# Mutations in a minibinder against a Pseudomonas DUF4440 domain-containing protein

The target was a DUF4440 domain-containing protein from Pseudomonas.

Target sequence: MAQNHLFDCGAVFVSKGIVHLCGSPAAAHEIFAPLLERHCCGDFGVAGEEIVETNLAVLAHEGEIRSTYLVSLAEDDQPILMMLTTVVGHHTTRFHLPGE

Starting minibinder sequence: MILKVLMFINGKQTEFDYEFDDDATEEEIIEELRELVKEILEELKEEGINADVTLWVDLGNDDILAIYEKN

Modelled complex:
């Protein structure tokens, strides 16, 4: 486990919707890598206190840890929501759009 | 089968082909790529390079597999 990680993010799956919105794998990676580090270190983005408490409780049990981030793809565009969801018992994390 | 792998080392992109057994499962592909990432990081560490490494592999479904590690 890397320094300051609260949990193992495991294998990561990036939805093709994310890659399409970012425009390329390289653009998606620039967004993905910093968000993955935030997620695994306990910075859950725009989550309220209830979500933070629920996520931290999952560390002791099986369940999902969910982060939501506001991401600006271009200077003039409104930010969009992107999500990272880890299933602790399955050692997997998905990077995805709301509703995916 | 031969899959195209995108590799990011400290953000610098390269691309290579990697051969898997024709009957490899998703789990087997993930584990082989994790071993590859660990080998790459070990070589970088022996050269004194601190790095993060990400491999991106499109398995042909709705998601792209990303294997991320750092030393």
């Amino acid at each position: 486990m890397a320094q300051n990680h609260l949990f193992d993010c495991g294998a990561v799956f990036v939805s093709k919707g994310i890659v399409h919105l970012c425009g390329s794998p390289a653009a998606a990676h620039e967004i993905f890598a910093p968000l993955l580090e935030r997620h695994c270190c306990g910075d859950f983005g725009v989550a309220g206190e209830e979500i933070v408490e629920t996520n931290l409780a999952v560390l002791a049990h099986e369940g999902e840890i969910r982060s939501t981030y506001l991401v600006s793809l271009a200077e003039d565009d409104q930010p969009i929501l992107m999500m990272l969801t880890t299933v602790v018992g399955h050692h997997t994390t998905r990077f995805h759009l709301p509703g995916e | 089968m031969i899959l195209k792998v995108l590799m990011f080392i400290n953000g610098k992109q390269t691309e290579f082909d990697y051969e898997f057994d024709d009957d490899a499962t998703e789990e087997e592909i993930i584990e082989e790529l994790r071993e590859l990432v660990k080998e790459i990081l070990e070589e970088l560490k022996e050269e004194g390079i601190n790095a993060d490494v990400t491999l991106w592999v499109d398995l042909g479904n709705d998601d792209i597999l990303a294997i991320y590690e750092k030393n």

All structures and binding outcomes described here were computed predictions, and none was measured experimentally.

## Valine in place of Ile64

The first candidate carried valine in place of Ile64, a residue in the binder's fourth strand that paired its backbone with target Val14 and lay against target Lys16. Predicted binding was about level with that of the starting sequence, which remained the working design. Valine kept both contacts, suggesting that a smaller β-branched side chain served the strand equally well.

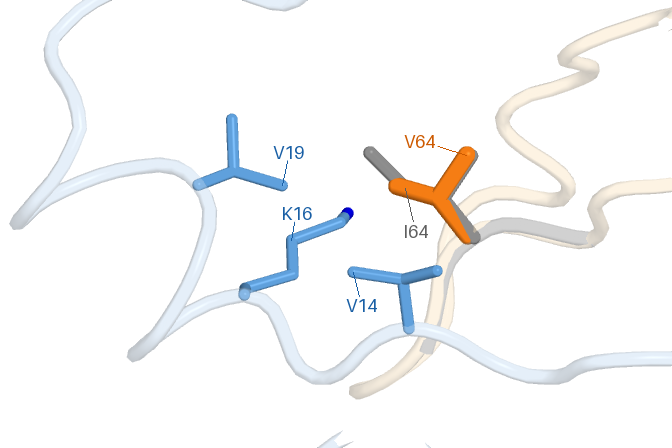
Valine (orange) in place of binder Ile64 (gray), with target Val14, Lys16 and Val19 in blue. Only one of the repeated predictions is pictured each time, with dashes for its possible hydrogen bonds; the text follows the consensus of the predictions, so the two can differ.

## Proline in place of Asp62

Binder Asp62, in the loop before the fourth strand, formed a backbone hydrogen bond with target Lys16. Proline in its place made no appreciable predicted difference and was not kept. It only grazed Lys16, and both the hydrogen bond from binder Thr54 to target His29 and the salt bridge from binder Asp63 to target Arg94 disappeared. A new contact between binder Ile67 and target Ala11 may have partly compensated.

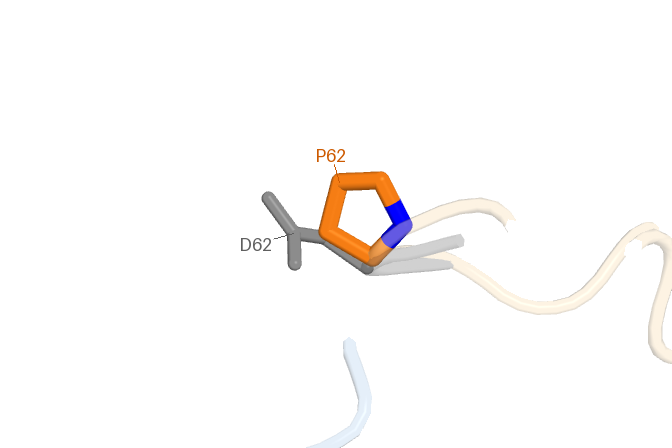
Proline in place of binder Asp62, with no target residue near enough to be drawn.

## Glycine in place of Leu65

Glycine in place of Leu65 removed a fourth-strand side chain that rested on target Phe13. The result was a predicted loss, and leucine stayed. Glycine made only marginal contact with target Val12 and Phe13, although binder Ile30 and Leu59 now reached the Phe13 ring. Poorer hydrophobic cover from the strand and a more flexible backbone were both plausible causes.

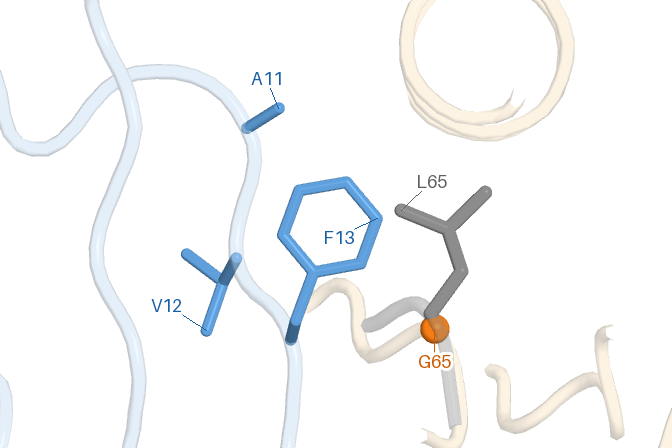
Glycine in place of binder Leu65, beside target Ala11, Val12 and Phe13.

## Tryptophan in place of Asp62 and tyrosine in place of Leu65

This candidate combined tryptophan in place of Asp62, the backbone partner of target Lys16, with tyrosine in place of Leu65, which touched target Phe13. A large predicted loss followed, and the pair was discarded. The binder could not be placed reliably on the target, so no contacts could be read. The two aromatic rings may have crowded the interface, but their effects could not be separated.

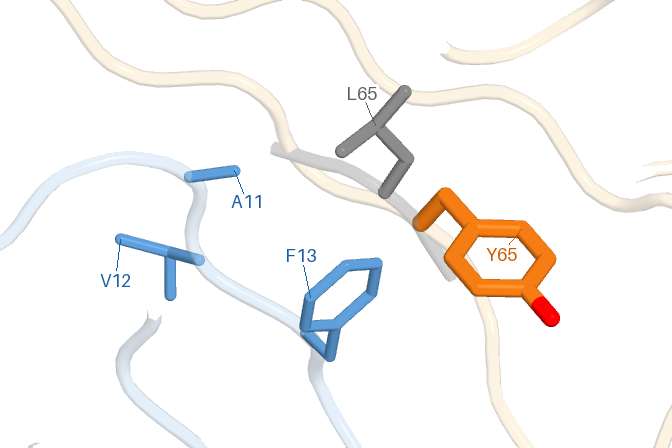
Tyrosine in place of binder Leu65, with target Ala11, Val12 and Phe13.

## Tryptophan in place of Asp63 and phenylalanine in place of Tyr68

The fourth strand received tryptophan in place of Asp63 and phenylalanine in place of Tyr68. The aspartate had touched target Phe13 and Val14 and formed a salt bridge with Arg94, while the tyrosine had met target Leu36 and hydrogen-bonded to Glu37. Predicted binding held steady, and neither mutation was retained. Tryptophan spread across target Phe13, Val14, Ser15, Arg94 and His96, whereas phenylalanine kept only Leu36. Broader packing may have offset the missing polar interactions.

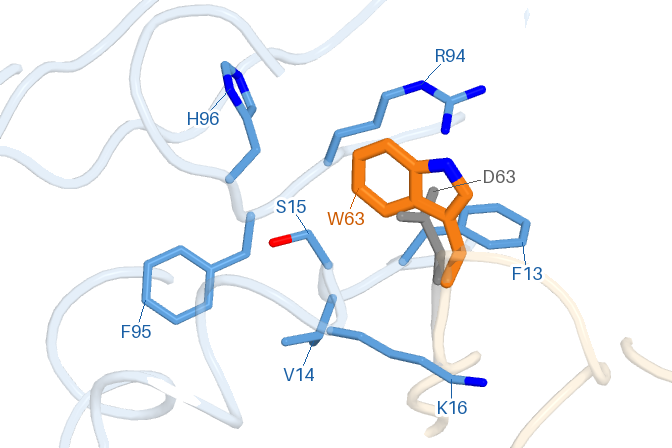
Tryptophan in place of binder Asp63, with target Phe13 to Lys16 and Arg94 to His96.

## Methionine in place of Trp56

In the binder's third strand, Trp56 lay against target Val14, Ala28, His29 and Phe32. Methionine in its place produced a predicted gain, and this candidate became the working design. Methionine contacted target Pro25, His29 and Phe32, while binder Ile64 reached target Val19 and binder Ile67 reached target Ala11. The slimmer, flexible side chain probably fitted the target helix better and let the neighboring strand settle.

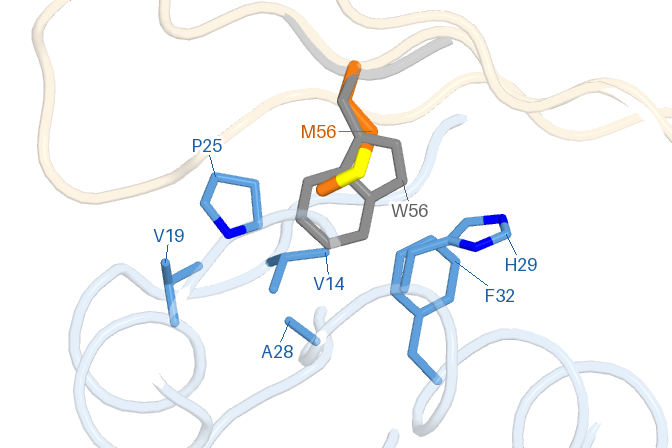
Methionine in place of binder Trp56, among target Val14, Val19, Pro25, Ala28, His29 and Phe32.

## Arginine in place of Lys70

Near the binder's C terminus, Lys70 now only brushed target Ala2 and Glu37. Arginine in its place left predicted binding essentially unchanged, so the working design kept lysine. Arginine did form a salt bridge with Glu37, but such pairs often add little when water competes for the charges.

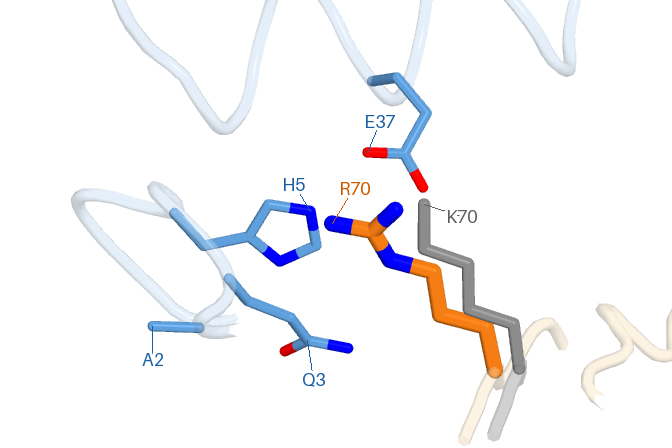
Arginine in place of binder Lys70, with target Ala2, Gln3, His5 and Glu37.

## Isoleucine in place of Leu65 and phenylalanine in place of Ala66

Isoleucine in place of Leu65, beside target Phe13, was paired with phenylalanine in place of Ala66, which bonded to the backbone of target Val12 and touched Phe32. The candidate showed a predicted loss and was dropped. Isoleucine still met Phe13, and the new ring reached target Val14, Pro25, His29 and Phe32 with the backbone bond intact. However, binder Leu6, Ile30 and Met56 lost contact with target Pro25, Ala11 and Phe32, respectively. The ring may have displaced its neighbors, although isoleucine could also have contributed.

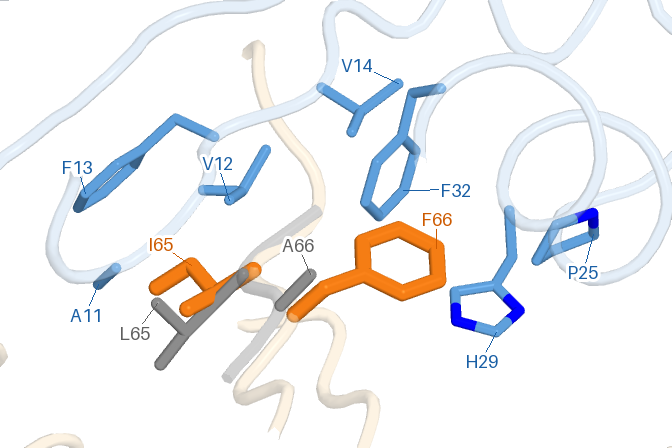
Phenylalanine in place of binder Ala66 and isoleucine in place of Leu65, with target Ala11 to Val14, Pro25, His29 and Phe32.

## Leucine in place of Ile30 and glutamine in place of Asp63

The next candidate had leucine in place of Ile30, a helix residue touching target Ala11, and glutamine in place of Asp63, which contacted target Phe13, Val14 and Arg94. The predicted loss was large, and neither was kept. Leucine preserved the Ala11 contact, but glutamine held only Phe13. Giving up the Arg94 salt bridge without any added packing was a likely contributor, though neither mutation was tested alone.

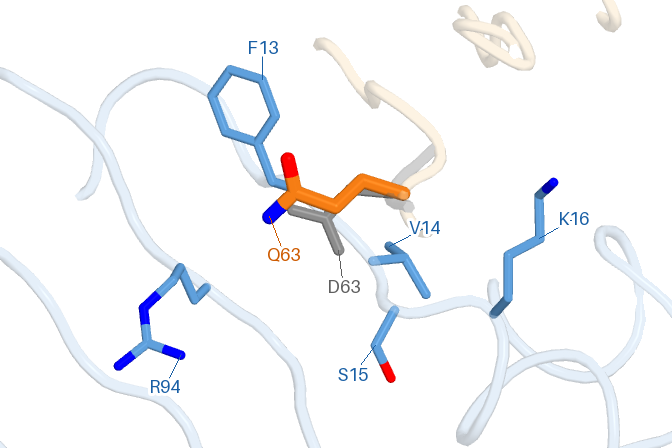
Glutamine in place of binder Asp63, with target Phe13 to Lys16 and Arg94.

## Valine in place of Ile64, alongside Met56

Valine in place of Ile64 recurred, now that the isoleucine touched target Val19 as well as Lys16 and bonded to the Val14 backbone. There was neither a predicted gain nor a loss, and isoleucine remained. Valine gave up only Val19, which suggested that this contact mattered little.

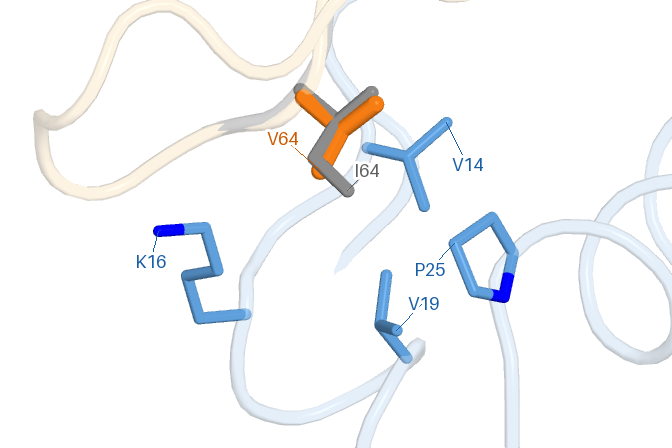
Valine in place of binder Ile64, near target Val14, Lys16, Val19 and Pro25.

## Asparagine in place of Phe8 and leucine in place of Ile67

Asparagine in place of Phe8 altered a first-strand residue that covered target Ala26 and His29, while leucine in place of Ile67 altered a neighbor of target Ala11. Together they gave a predicted loss and were set aside. Leucine kept Ala11, but asparagine reached only His29, and binder Gln13 now met target Ala26. A small polar group probably covered the target helix less well than the aromatic ring, although a cost from leucine could not be excluded.

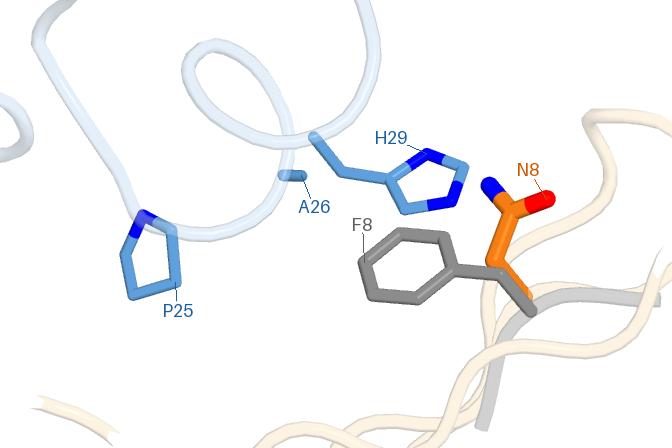
Asparagine in place of binder Phe8, facing target Pro25, Ala26 and His29.

## Arginine in place of Tyr68 and Lys70

This candidate carried arginine in place of both Tyr68 and Lys70. The tyrosine had lain against target Leu36 and hydrogen-bonded to Glu37, and the lysine had skimmed target Ala2 and Glu37. A predicted gain resulted, and both mutations joined Met56 in the working design. Binder Arg68 rested on target Ala33, binder Arg70 formed a salt bridge with target Glu37, and binder Ala66 regained packing against target Val12. Because Arg70 alone had been neutral, the gain appeared to need Arg68, by itself or in combination. Extra positive charge near Glu37 was a plausible reason.

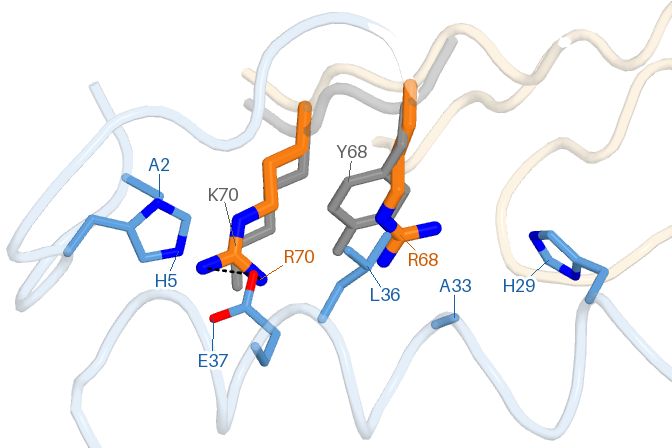
Arginine in place of binder Tyr68 and Lys70, with target Ala2, His5, His29, Ala33, Leu36 and Glu37.

## Glutamine in place of Glu32

Glu32, in the binder's helix, had no consistent contact with the target. With glutamine in its place, predicted binding stayed about the same, and the mutation was not adopted. Glutamine made no lasting contact either, as expected for a position outside the interface.

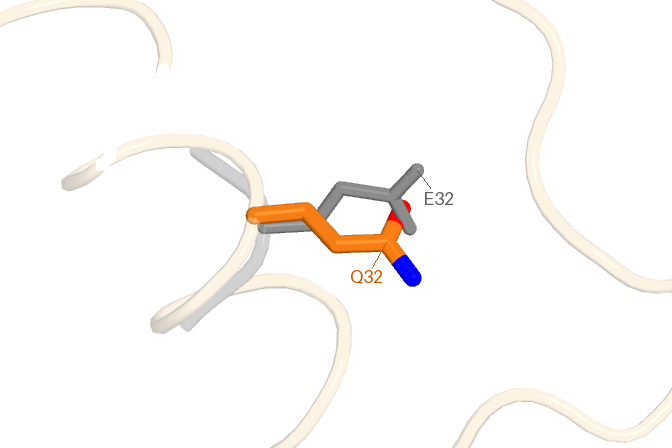
Glutamine in place of binder Glu32, with no target residue close enough to show.

## Glycine in place of Asn61 and valine in place of Ile64

Glycine in place of Asn61, a loop residue whose backbone bonded to target Lys16, accompanied valine in place of Ile64, which now met target Val14, Val19 and Pro25. The prediction was largely unaffected, and the working design stood. Both positions kept their backbone hydrogen bonds, while valine exchanged Val19 and Pro25 for Lys16. Reliance on main-chain atoms probably explained the tolerance.

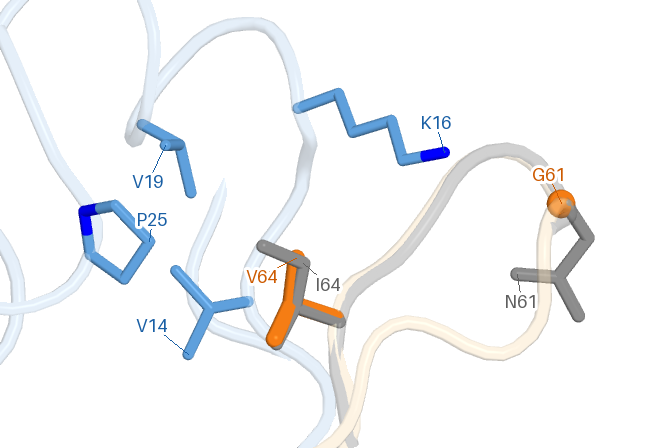
Valine in place of binder Ile64 and glycine in place of Asn61, with target Val14, Lys16, Val19 and Pro25.

## Leucine in place of Asp62 and asparagine in place of Leu65

Leucine in place of Asp62 and asparagine in place of Leu65 changed the binder's partners for target Lys16 and Phe13, respectively. The pair caused a large predicted loss and was rejected. No dependable binding arrangement emerged, leaving no contacts to interpret. A polar side chain against Phe13 and a hydrophobic one in the loop could each have been unfavorable.

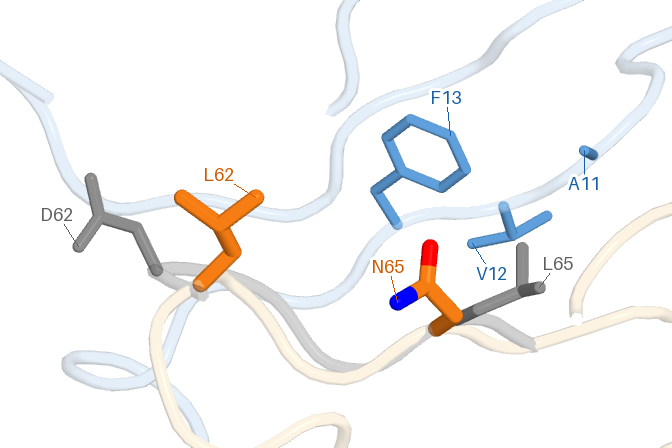
Asparagine in place of binder Leu65 and leucine in place of Asp62, with target Ala11, Val12 and Phe13.

## Tryptophan in place of Asp62 and glutamate in place of Asp63

Tryptophan in place of Asp62, beside target Lys16, came with glutamate in place of Asp63, which engaged target Phe13, Val14 and Arg94. The outcome was a predicted loss, so both aspartates stayed. Tryptophan maintained the backbone bond to Lys16, but glutamate touched only Phe13 and made no salt bridge despite its charge. Its extra length may have misplaced the carboxylate, and tryptophan may also have strained the loop.

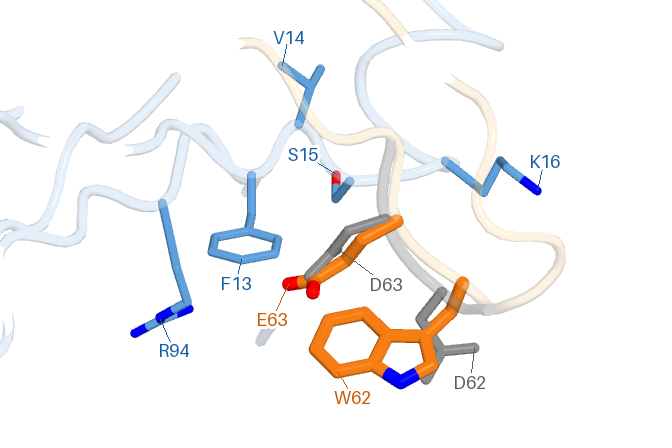
Glutamate in place of binder Asp63 and tryptophan in place of Asp62, with target Phe13 to Lys16 and Arg94.

## Proline in place of Asp62, alongside Met56, Arg68 and Arg70

Proline in place of Asp62 was tried again, with the aspartate still bonded to the backbone of target Lys16. This time it brought a predicted loss and was not kept. The backbone bond survived, and binder Asp63, Ile64 and Arg68 added contacts with target Ser15, Lys16 and Glu37, respectively, so the contacts did not explain the result. The effect of proline apparently depended on the rest of the sequence.

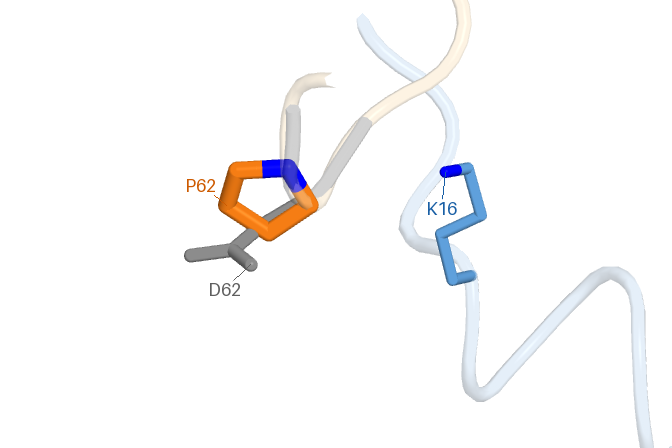
Proline in place of binder Asp62, next to target Lys16.

## The final design and what the predictions favored

The best design carried methionine in place of Trp56 and arginine in place of both Tyr68 and Lys70. It showed a predicted gain over the start, and its interface was modelled with confidence.

Final sequence: MILKVLMFINGKQTEFDYEFDDDATEEEIIEELRELVKEILEELKEEGINADVTLMVDLGNDDILAIRERN

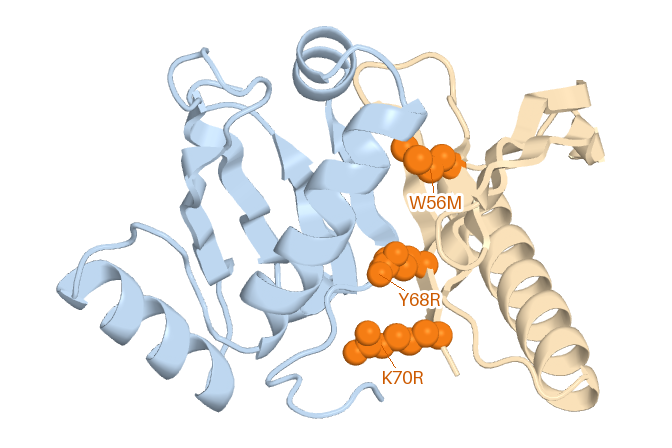
The whole final complex, with the target in pale blue, the binder in pale orange and the side chains that differ from the start as orange spheres.

The predictions favored a binder that paired edge to edge with a target strand, through backbone bonds from binder positions 62, 64 and 66 to target Lys16, Val14 and Val12. Along that edge, they favored hydrophobic leucine at binder position 65 against target Phe13, either isoleucine or valine at 64, and a small alanine at 66. Aspartate at binder position 63 suited target Arg94, although a candidate with broadly packing tryptophan there was tolerated.

Against the target helix from Pro25 to Glu37, the preferred binder residues were flexible methionine at 56, aromatic phenylalanine at 8, and arginines at 68 and 70 together.

The predictions disfavored glycine at binder position 65 and, in the final sequence, proline at 62. Other choices to avoid were less certain because they appeared only in paired mutations, chiefly tyrosine or asparagine at 65, phenylalanine at 66, glutamine or glutamate at 63, asparagine at 8, and bulky hydrophobic residues at 62.